User: What chemical problem does this site on immunity protein 50, from a Microbacterium polymorphic toxin system, pose for a minibinder?

Target sequence: MRPFGPRSYVVSLEVPFGFGDDVELDHDPASLRHGLKPFLRIDLTLYELPIPDFTTTYGIYFATPPLAEQLRPLRGLREREFSLSFDPQMQELGAFEGKQLPELVCFDVTGTFGVDDFSHVEGEADLLVSQRAAAALRRFDLGQLGTIRRFRRAR

Starting binder: NRKIKIFKLLRKIGKIFAKAFQKLLNLDDDDEEIKKFVEELEEKVKEAFEEILEAATDEEDRKWVEEVRDEVLEAFKTGDNILALIFTLVKILK

This is the structural model for those sequences.
């Protein structure tokens, strides 16, 4: 007897970002309730360094360039433009002295669960990934709080 | 440096909100389900602020955290519109 079908995984990531002054969100509240992407303009601040290779905020995902190269052939991500600056309060306190902003690639999630490598499902806040996407991610630094766990749909 | 510690703990609030945001976007149109989720989120936020206040030993820092907490919790009272709630919380946590 074969075990169940293709495995899916839930990826929980660190969130090292806040919103910058120029962030723009969709004004229509209804567009926010059904997995719609709320950002008209992505402008973020960074709270700390170093950060993991894969991070997130508000349903968008960030990868270092080496990881992004591994993710681009996979299905269910769309690159987005964004801006990033140091958090002004942390910078004033000296948290970033002698450091530079990291180079990152920003992704929206556009995939369909069960079809694509990256998706979201109802009731799960974290990213759903295929087995091959999980394998790619395991080769990179997800940080102390980053986890990849088997997806099990609640009854 | 004490402010760095407090600010890092406030990131915990931001993380709770950021993860809750994606779940809110994926909920059904059932107003009861959304309302229940927002109530649970508010309780998590209250608990996180209690932890921050336990870590804040300086009276000025505690007062500032309490002001931020009160502003955040007030947003839950006035925010029937999920987008307005998100905007308000983003503004406060800046």
């Amino acid at each position: 007897m074969r075990p169940f079908g293709p495995r899916s995984y839930v990826v929980s990531l660190e969130v090292p970002f806040g919103f910058g002054d120029d962030v723009e969100l969709d004004h229509d509240p209804a567009s926010l309730r059904h997995g719609l992407k709320p950002f008209l303009r992505i402008d973020l601040t960074l709270y700390e360094l170093p950060i993991p290779d894969f991070t997130t905020t508000y349903g968008i995902y960030f990868a270092t360039p080496p990881l992004a190269e591994q993710l681009r052939p996979l299905r269910g991500l769309r690159e987005r433009e964004f801006s990033l600056s140091f958090d002004p309060q942390m910078q004033e306190l000296g948290a970033f002295e002698g450091k530079q902003l990291p180079e990152l690639v920003c992704f929206d999630v556009t995939g369909t669960f069960g079809v694509d490598d990256f998706s979201h499902v109802e009731g799960e806040a974290d990213l759903l990934v295929s087995q091959r996407a999980a394998a790619a991610l395991r080769r990179f630094d997800l940080g102390q709080l980053g986890t990849i766990r088997r997806f099990r749909r609640a009854r | 440096n004490r402010k760095i510690k407090i600010f890092k703990l406030l990131r915990k609030i931001g993380k709770i909100f950021a993860k809750a945001f994606q779940k809110l976007l994926n909920l059904d149109d059932d107003d009861e389900e959304i309302k229940k989720f927002v109530e649970e989120l508010e309780e998590k936020v209250k608990e996180a602020f209690e932890e921050i206040l336990e870590a804040a030993t300086d009276e000025e820092d505690r007062k500032w955290v309490e002001e931020v907490r009160d502003e955040v919790l007030e947003a839950f009272k006035t925010g029937d519109n999920i987008l307005a709630l998100i905007f308000t919380l983003v503004k406060i946590l800046k």

Reply: Much of the site is loop, where oily and aromatic side chains mix with acidic groups and exposed backbone. A binder has to cover the former while finding partners for the latter. This 94-residue design starts with helix 1 running from the target's M90 and L93 past Y58 to A125, and helix 4 against the target's F19, L25 and L32. All structures and effects on binding discussed here are computed, not measured.

User: The first trial mutates the binder with G14->E and D28->G. What happens?

Reply: The modelled interface improves. In helix 1, G14 has no lasting contact, whereas E14 rests against the target's G18 and hydrogen bonds to its Y47, Y58 and F19 backbone. The loop mutation removes a negative charge near the target's E122. Either could explain the gain, which comes despite binder K94 losing its salt bridge to target D21. Both enter the baseline, the best design so far.

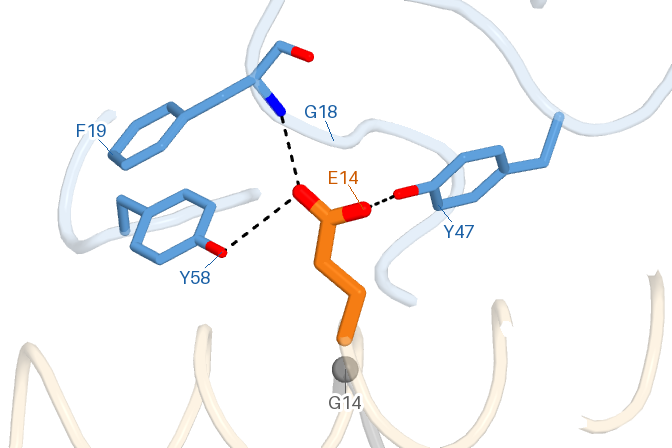
G14->E, with the old residue gray, the new one orange, and target G18, F19, Y47 and Y58 blue. Here and below, any dashes link polar atoms that lie close in one sampled model; the discussion ignores those that don't recur across predictions.

User: What about A18->F?

Reply: It brings a large predicted loss. This helix 1 alanine sits against the target's Y58, and with phenylalanine there the binder has no reliable placement. The ring probably needs more room than the site offers, so A18 stays.

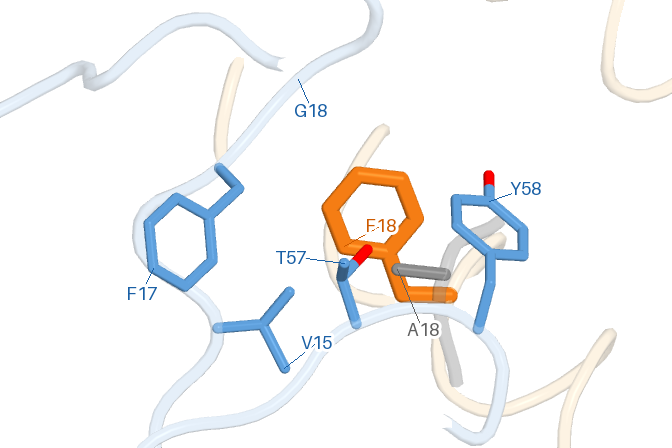
A18->F beside target V15, G18 and Y58.

User: And F21->W, further along that helix?

Reply: This outperforms the baseline in silico and is kept. Tryptophan retains phenylalanine's contacts with the target's P38 and Y58 and also reaches its L25. The broader ring seems to cover this hydrophobic patch more fully.

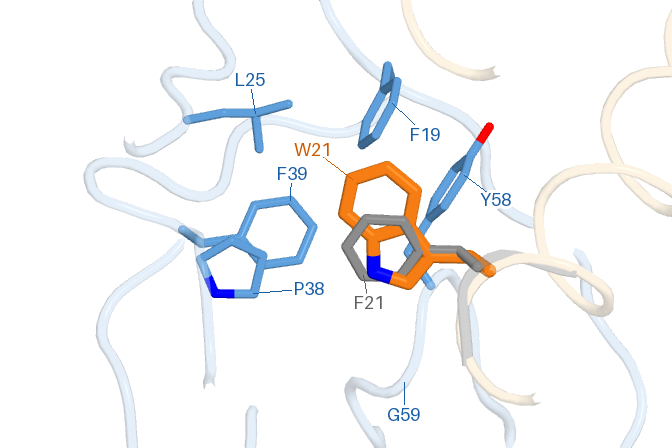
F21->W among target L25, P38 and Y58.

User: How do N26->Y, N81->H and L83->F fare together?

Reply: They give a predicted gain, and all are carried forward. Y26, in helix 1, keeps the backbone hydrogen bond to target G123 and trades one to the target's E124 backbone for a bond to its K37 and contact with its H120. Loop residue H81 gives up a faint touch on target P29 and L32, while F83 in helix 4 meets that L32 as leucine does.

Elsewhere, binder Q22 gains hydrogen bonds to the target's Y61 and G59 backbone, while binder E14 loses those to target F19 and Y58. No single mutation can take the credit.

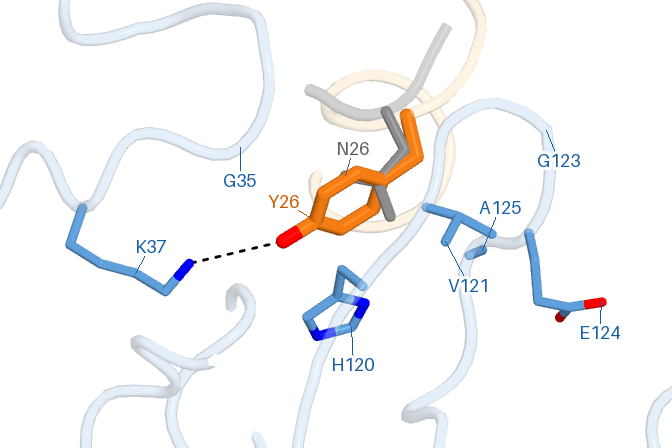
N26->Y near target K37, H120 and G123.

User: What comes of N1->H with F87->M?

Reply: The prediction is about level, so the baseline stands. At the binder's tip, histidine loses asparagine's slight contact with target L93. In helix 4, methionine still meets the target's F19 and L25, exchanging its V23 for P29. One hydrophobic side chain appears to stand in for another.

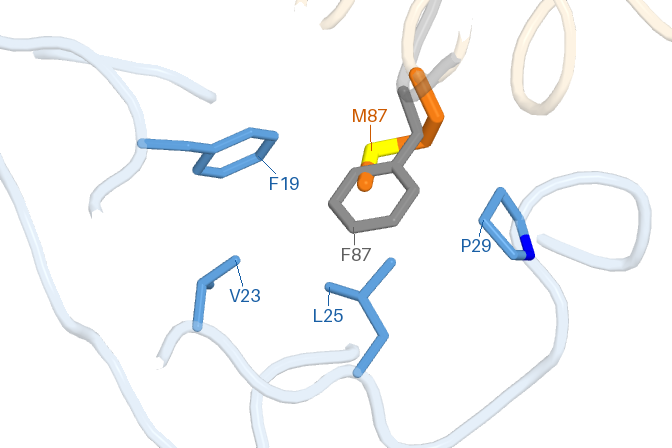
F87->M with target F19, V23, L25 and P29.

User: Suppose N1->H comes with K19->R and Q22->E.

Reply: The modelled interface deteriorates, and the set is dropped. Position 1 grazes target L93 either way. In helix 1, K19 lies against target V15, whereas arginine only brushes the target's V15 and D126. E22 hydrogen bonds to the target's Y58 backbone but loses glutamine's bonds to its G59, A125 and Y61. Those losses are a plausible cause, though this trial cannot separate the mutations.

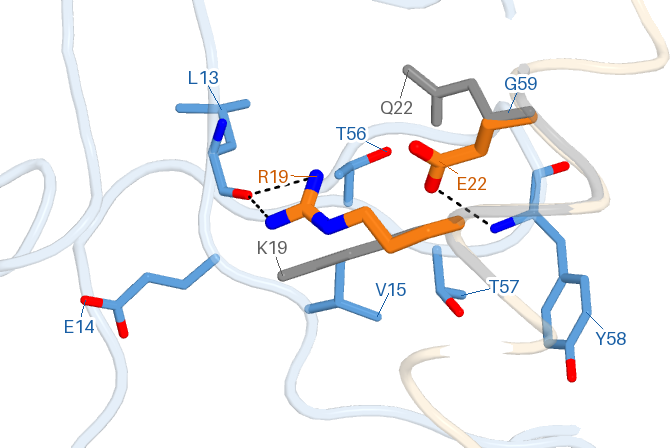
Q22->E and K19->R near target V15, Y58 and G59.

User: What does Q22->E do alone?

Reply: It underperforms in silico, so Q22 remains. Glutamate still touches target G59, but the hydrogen bonds to the target's Y61 and its G59 and A125 backbone disappear. A new salt bridge from binder K19 to target D126 does not make up the difference. Glutamine's amide can both donate and accept hydrogen bonds, while a carboxylate only accepts, which probably suits this backbone-lined spot less well.

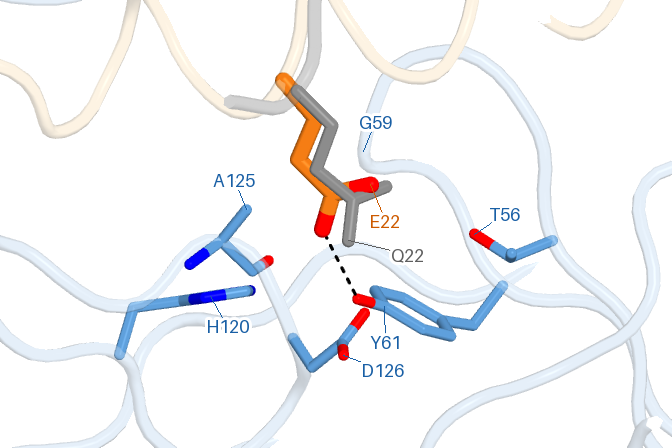
Q22->E beside target G59, Y61 and A125.

User: And F87->M alone?

Reply: The computed outcome is essentially unchanged, and F87 stays. Methionine again keeps the target's F19 and L25 and swaps V23 for P29, while binder V90 loses contact with that F19. The patch apparently accepts a flexible hydrophobic chain about as readily as a ring.

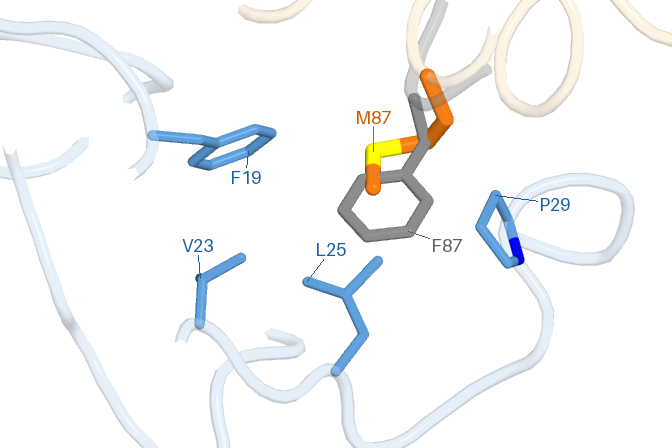
F87->M against target F19, V23, L25 and P29.

User: How about N1->S, I4->K and H81->N?

Reply: There is no clear predicted gain or loss, and none is adopted. S1 loses the light touch on target L93. In helix 1, I4 contacts the target's M90 and L93, while lysine contacts its L93 and A95, perhaps through the nonpolar part of its chain. Restored N81 just skims target L32 and R33, where histidine has no stable partner. These positions seem tolerant, unless their effects cancel.

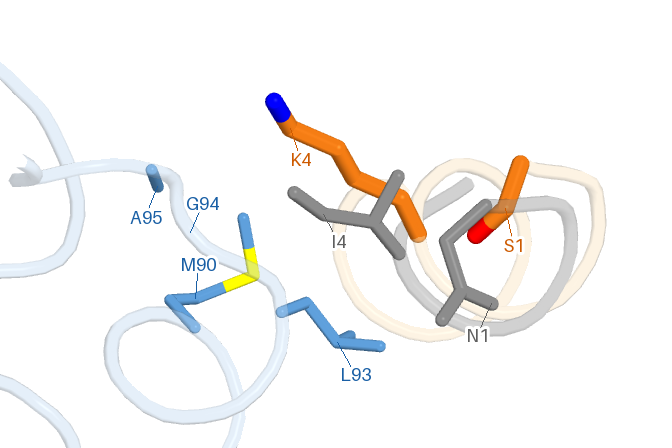
I4->K and N1->S near target M90, L93 and A95.

User: What follows from K8->V, R11->I and A18->L, all in helix 1?

Reply: The modelled interface deteriorates sharply, and the baseline is retained. K8 lies against target M90. R11 leans on the target's Y47, forms a salt bridge with its D87 and hydrogen bonds to its Q89. The variant has no dependable binding position, so its contacts cannot be read. Isoleucine cannot supply arginine's polar bonds, and leucine may crowd target Y58, but the blame cannot be divided.

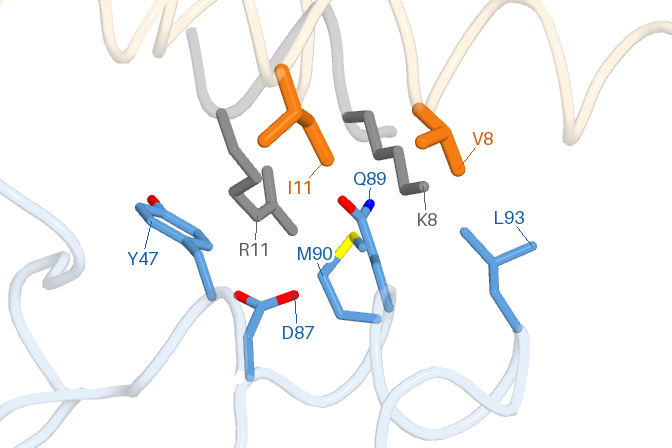
R11->I and K8->V by target Y47, D87, Q89 and M90.

User: What about F17->M, W21->D, L25->I and K94->Q?

Reply: That variant underperforms badly in silico and is discarded. In the baseline, binder F17 grazes target Y58, W21 covers the target's L32 and Y58, and binder L25 makes a backbone hydrogen bond with target G35. The binder's terminal K94 bonds to the target's T45 and F19 backbone. No trustworthy arrangement emerges after mutation. Putting a small charged group in place of tryptophan on a hydrophobic patch is a likely contributor, though it is not isolated.

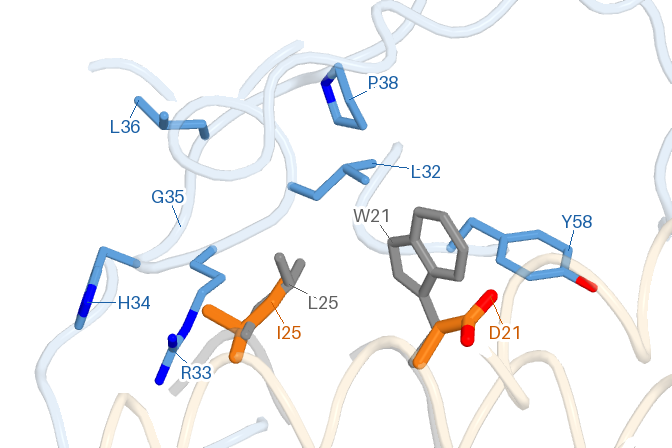
L25->I and W21->D, with the variant laid onto the earlier pose, near target L32, G35 and Y58.

User: And N1->H, I4->E, F7->Y and L73->Q?

Reply: The result is a predicted gain, and this becomes the baseline. In helix 1, Y7 keeps phenylalanine's contacts with the target's Q89 and L93 and adds a hydrogen bond to its E92, as a hydroxyl allows. H1 now settles against target L93, and E4 keeps that contact but leaves target M90, which binder R11 picks up. Position 73, in helix 3, has no steady partner before or after, and binder Y26 loses its bond to target K37. The tyrosine is an appealing explanation, but it is not tested alone.

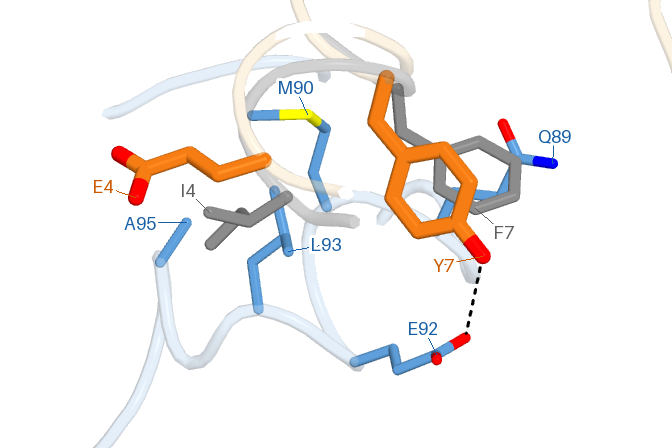
F7->Y and I4->E alongside target Q89, M90, E92 and L93.

User: What happens with K3->R, L25->D and K94->Q?

Reply: The predicted loss is severe, so the baseline holds. Binder K3 lightly touches target L93, binder L25 skims the target loop from R33 to L36, and K94 bonds to the target's F19 backbone. The variant cannot be placed with confidence, and these modest contacts do not explain so large a drop. Aspartate may unsettle helix 1, but K94->Q also accompanies L25->I earlier, so the two positions cannot be disentangled.

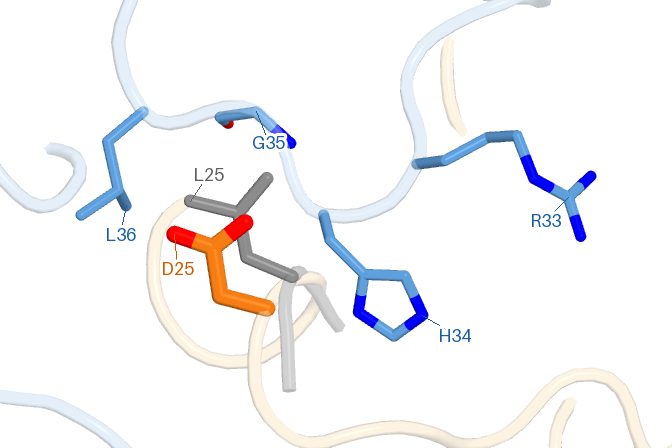
L25->D, with the variant laid onto the earlier pose, beside target R33, H34, G35 and L36.

User: How do H1->M, R11->V, A18->W and W64->Q turn out?

Reply: They fall far below the baseline in silico and are not kept. Beforehand, H1 rests on target L93, and W64 in helix 3 brushes target Q89. The variant has no credible docked position. Valine cannot reproduce R11's bonds to target D87 and Q89, and tryptophan puts bulk where A18 meets target Y58. Crowding at position 18 would fit the phenylalanine and leucine variants too, though only phenylalanine is tested alone.

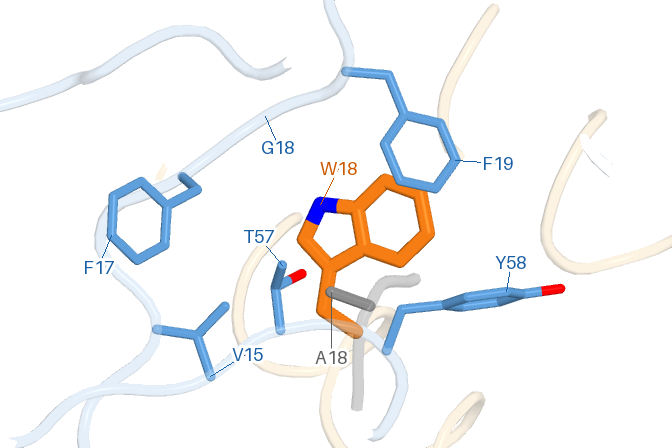
A18->W near target V15, G18 and Y58.

User: And L10->Q with Q22->E?

Reply: The modelled interface deteriorates, and neither is carried forward. Position 10, in helix 1, only grazes target Q89 either way. E22 hydrogen bonds to the target's T56 and its Y58 and G59 backbone, but loses the target's Y61 and A125 and sits near its negatively charged D126. The Y61 and A125 bonds vanish in every variant with glutamate here, suggesting that the new bonds are poor replacements.

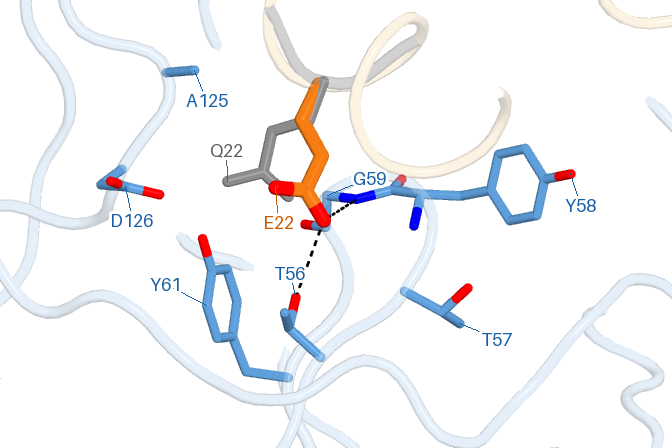
Q22->E among target T56, Y58, G59, Y61, A125 and D126.

User: Which design comes out best overall?

Reply: The one completed by N1->H, I4->E, F7->Y and L73->Q, which also carries G14->E, D28->G, F21->W, N26->Y, N81->H and L83->F. It far outperforms the start in silico, with a confidently predicted interface.

Final binder: HRKEKIYKLLRKIEKIFAKAWQKLLYLGDDDEEIKKFVEELEEKVKEAFEEILEAATDEEDRKWVEEVRDEVQEAFKTGDHIFALIFTLVKILK

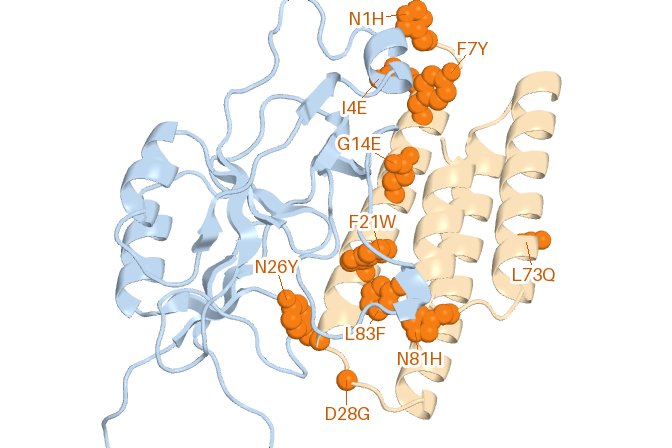
The final complex, with the target pale blue, the binder pale orange, and side chains that differ from the start as orange spheres.

User: So what does this target want from a binder?

Reply: The predictions favor a helix 1 with a small residue at 18 against target Y58, a broad aromatic at 21 over the target's L32 and Y58, and a neutral amide at 22 for the target's Y61 and nearby backbone. These preferences rest on single mutations, as does the tolerance of phenylalanine or methionine at 87, where helix 4 covers target F19 and L25.

With less certainty, they favor Y7 for target E92, R11 for target D87 and Q89, E14 for target Y47, Y26 for target H120, and a hydrophobic residue at 83 for target L32. They argue against bulk at 18 and glutamate at 22. Combined mutations also suggest avoiding aspartate at 21, short hydrophobic side chains at 11, and replacing the binder's L25 and K94 together.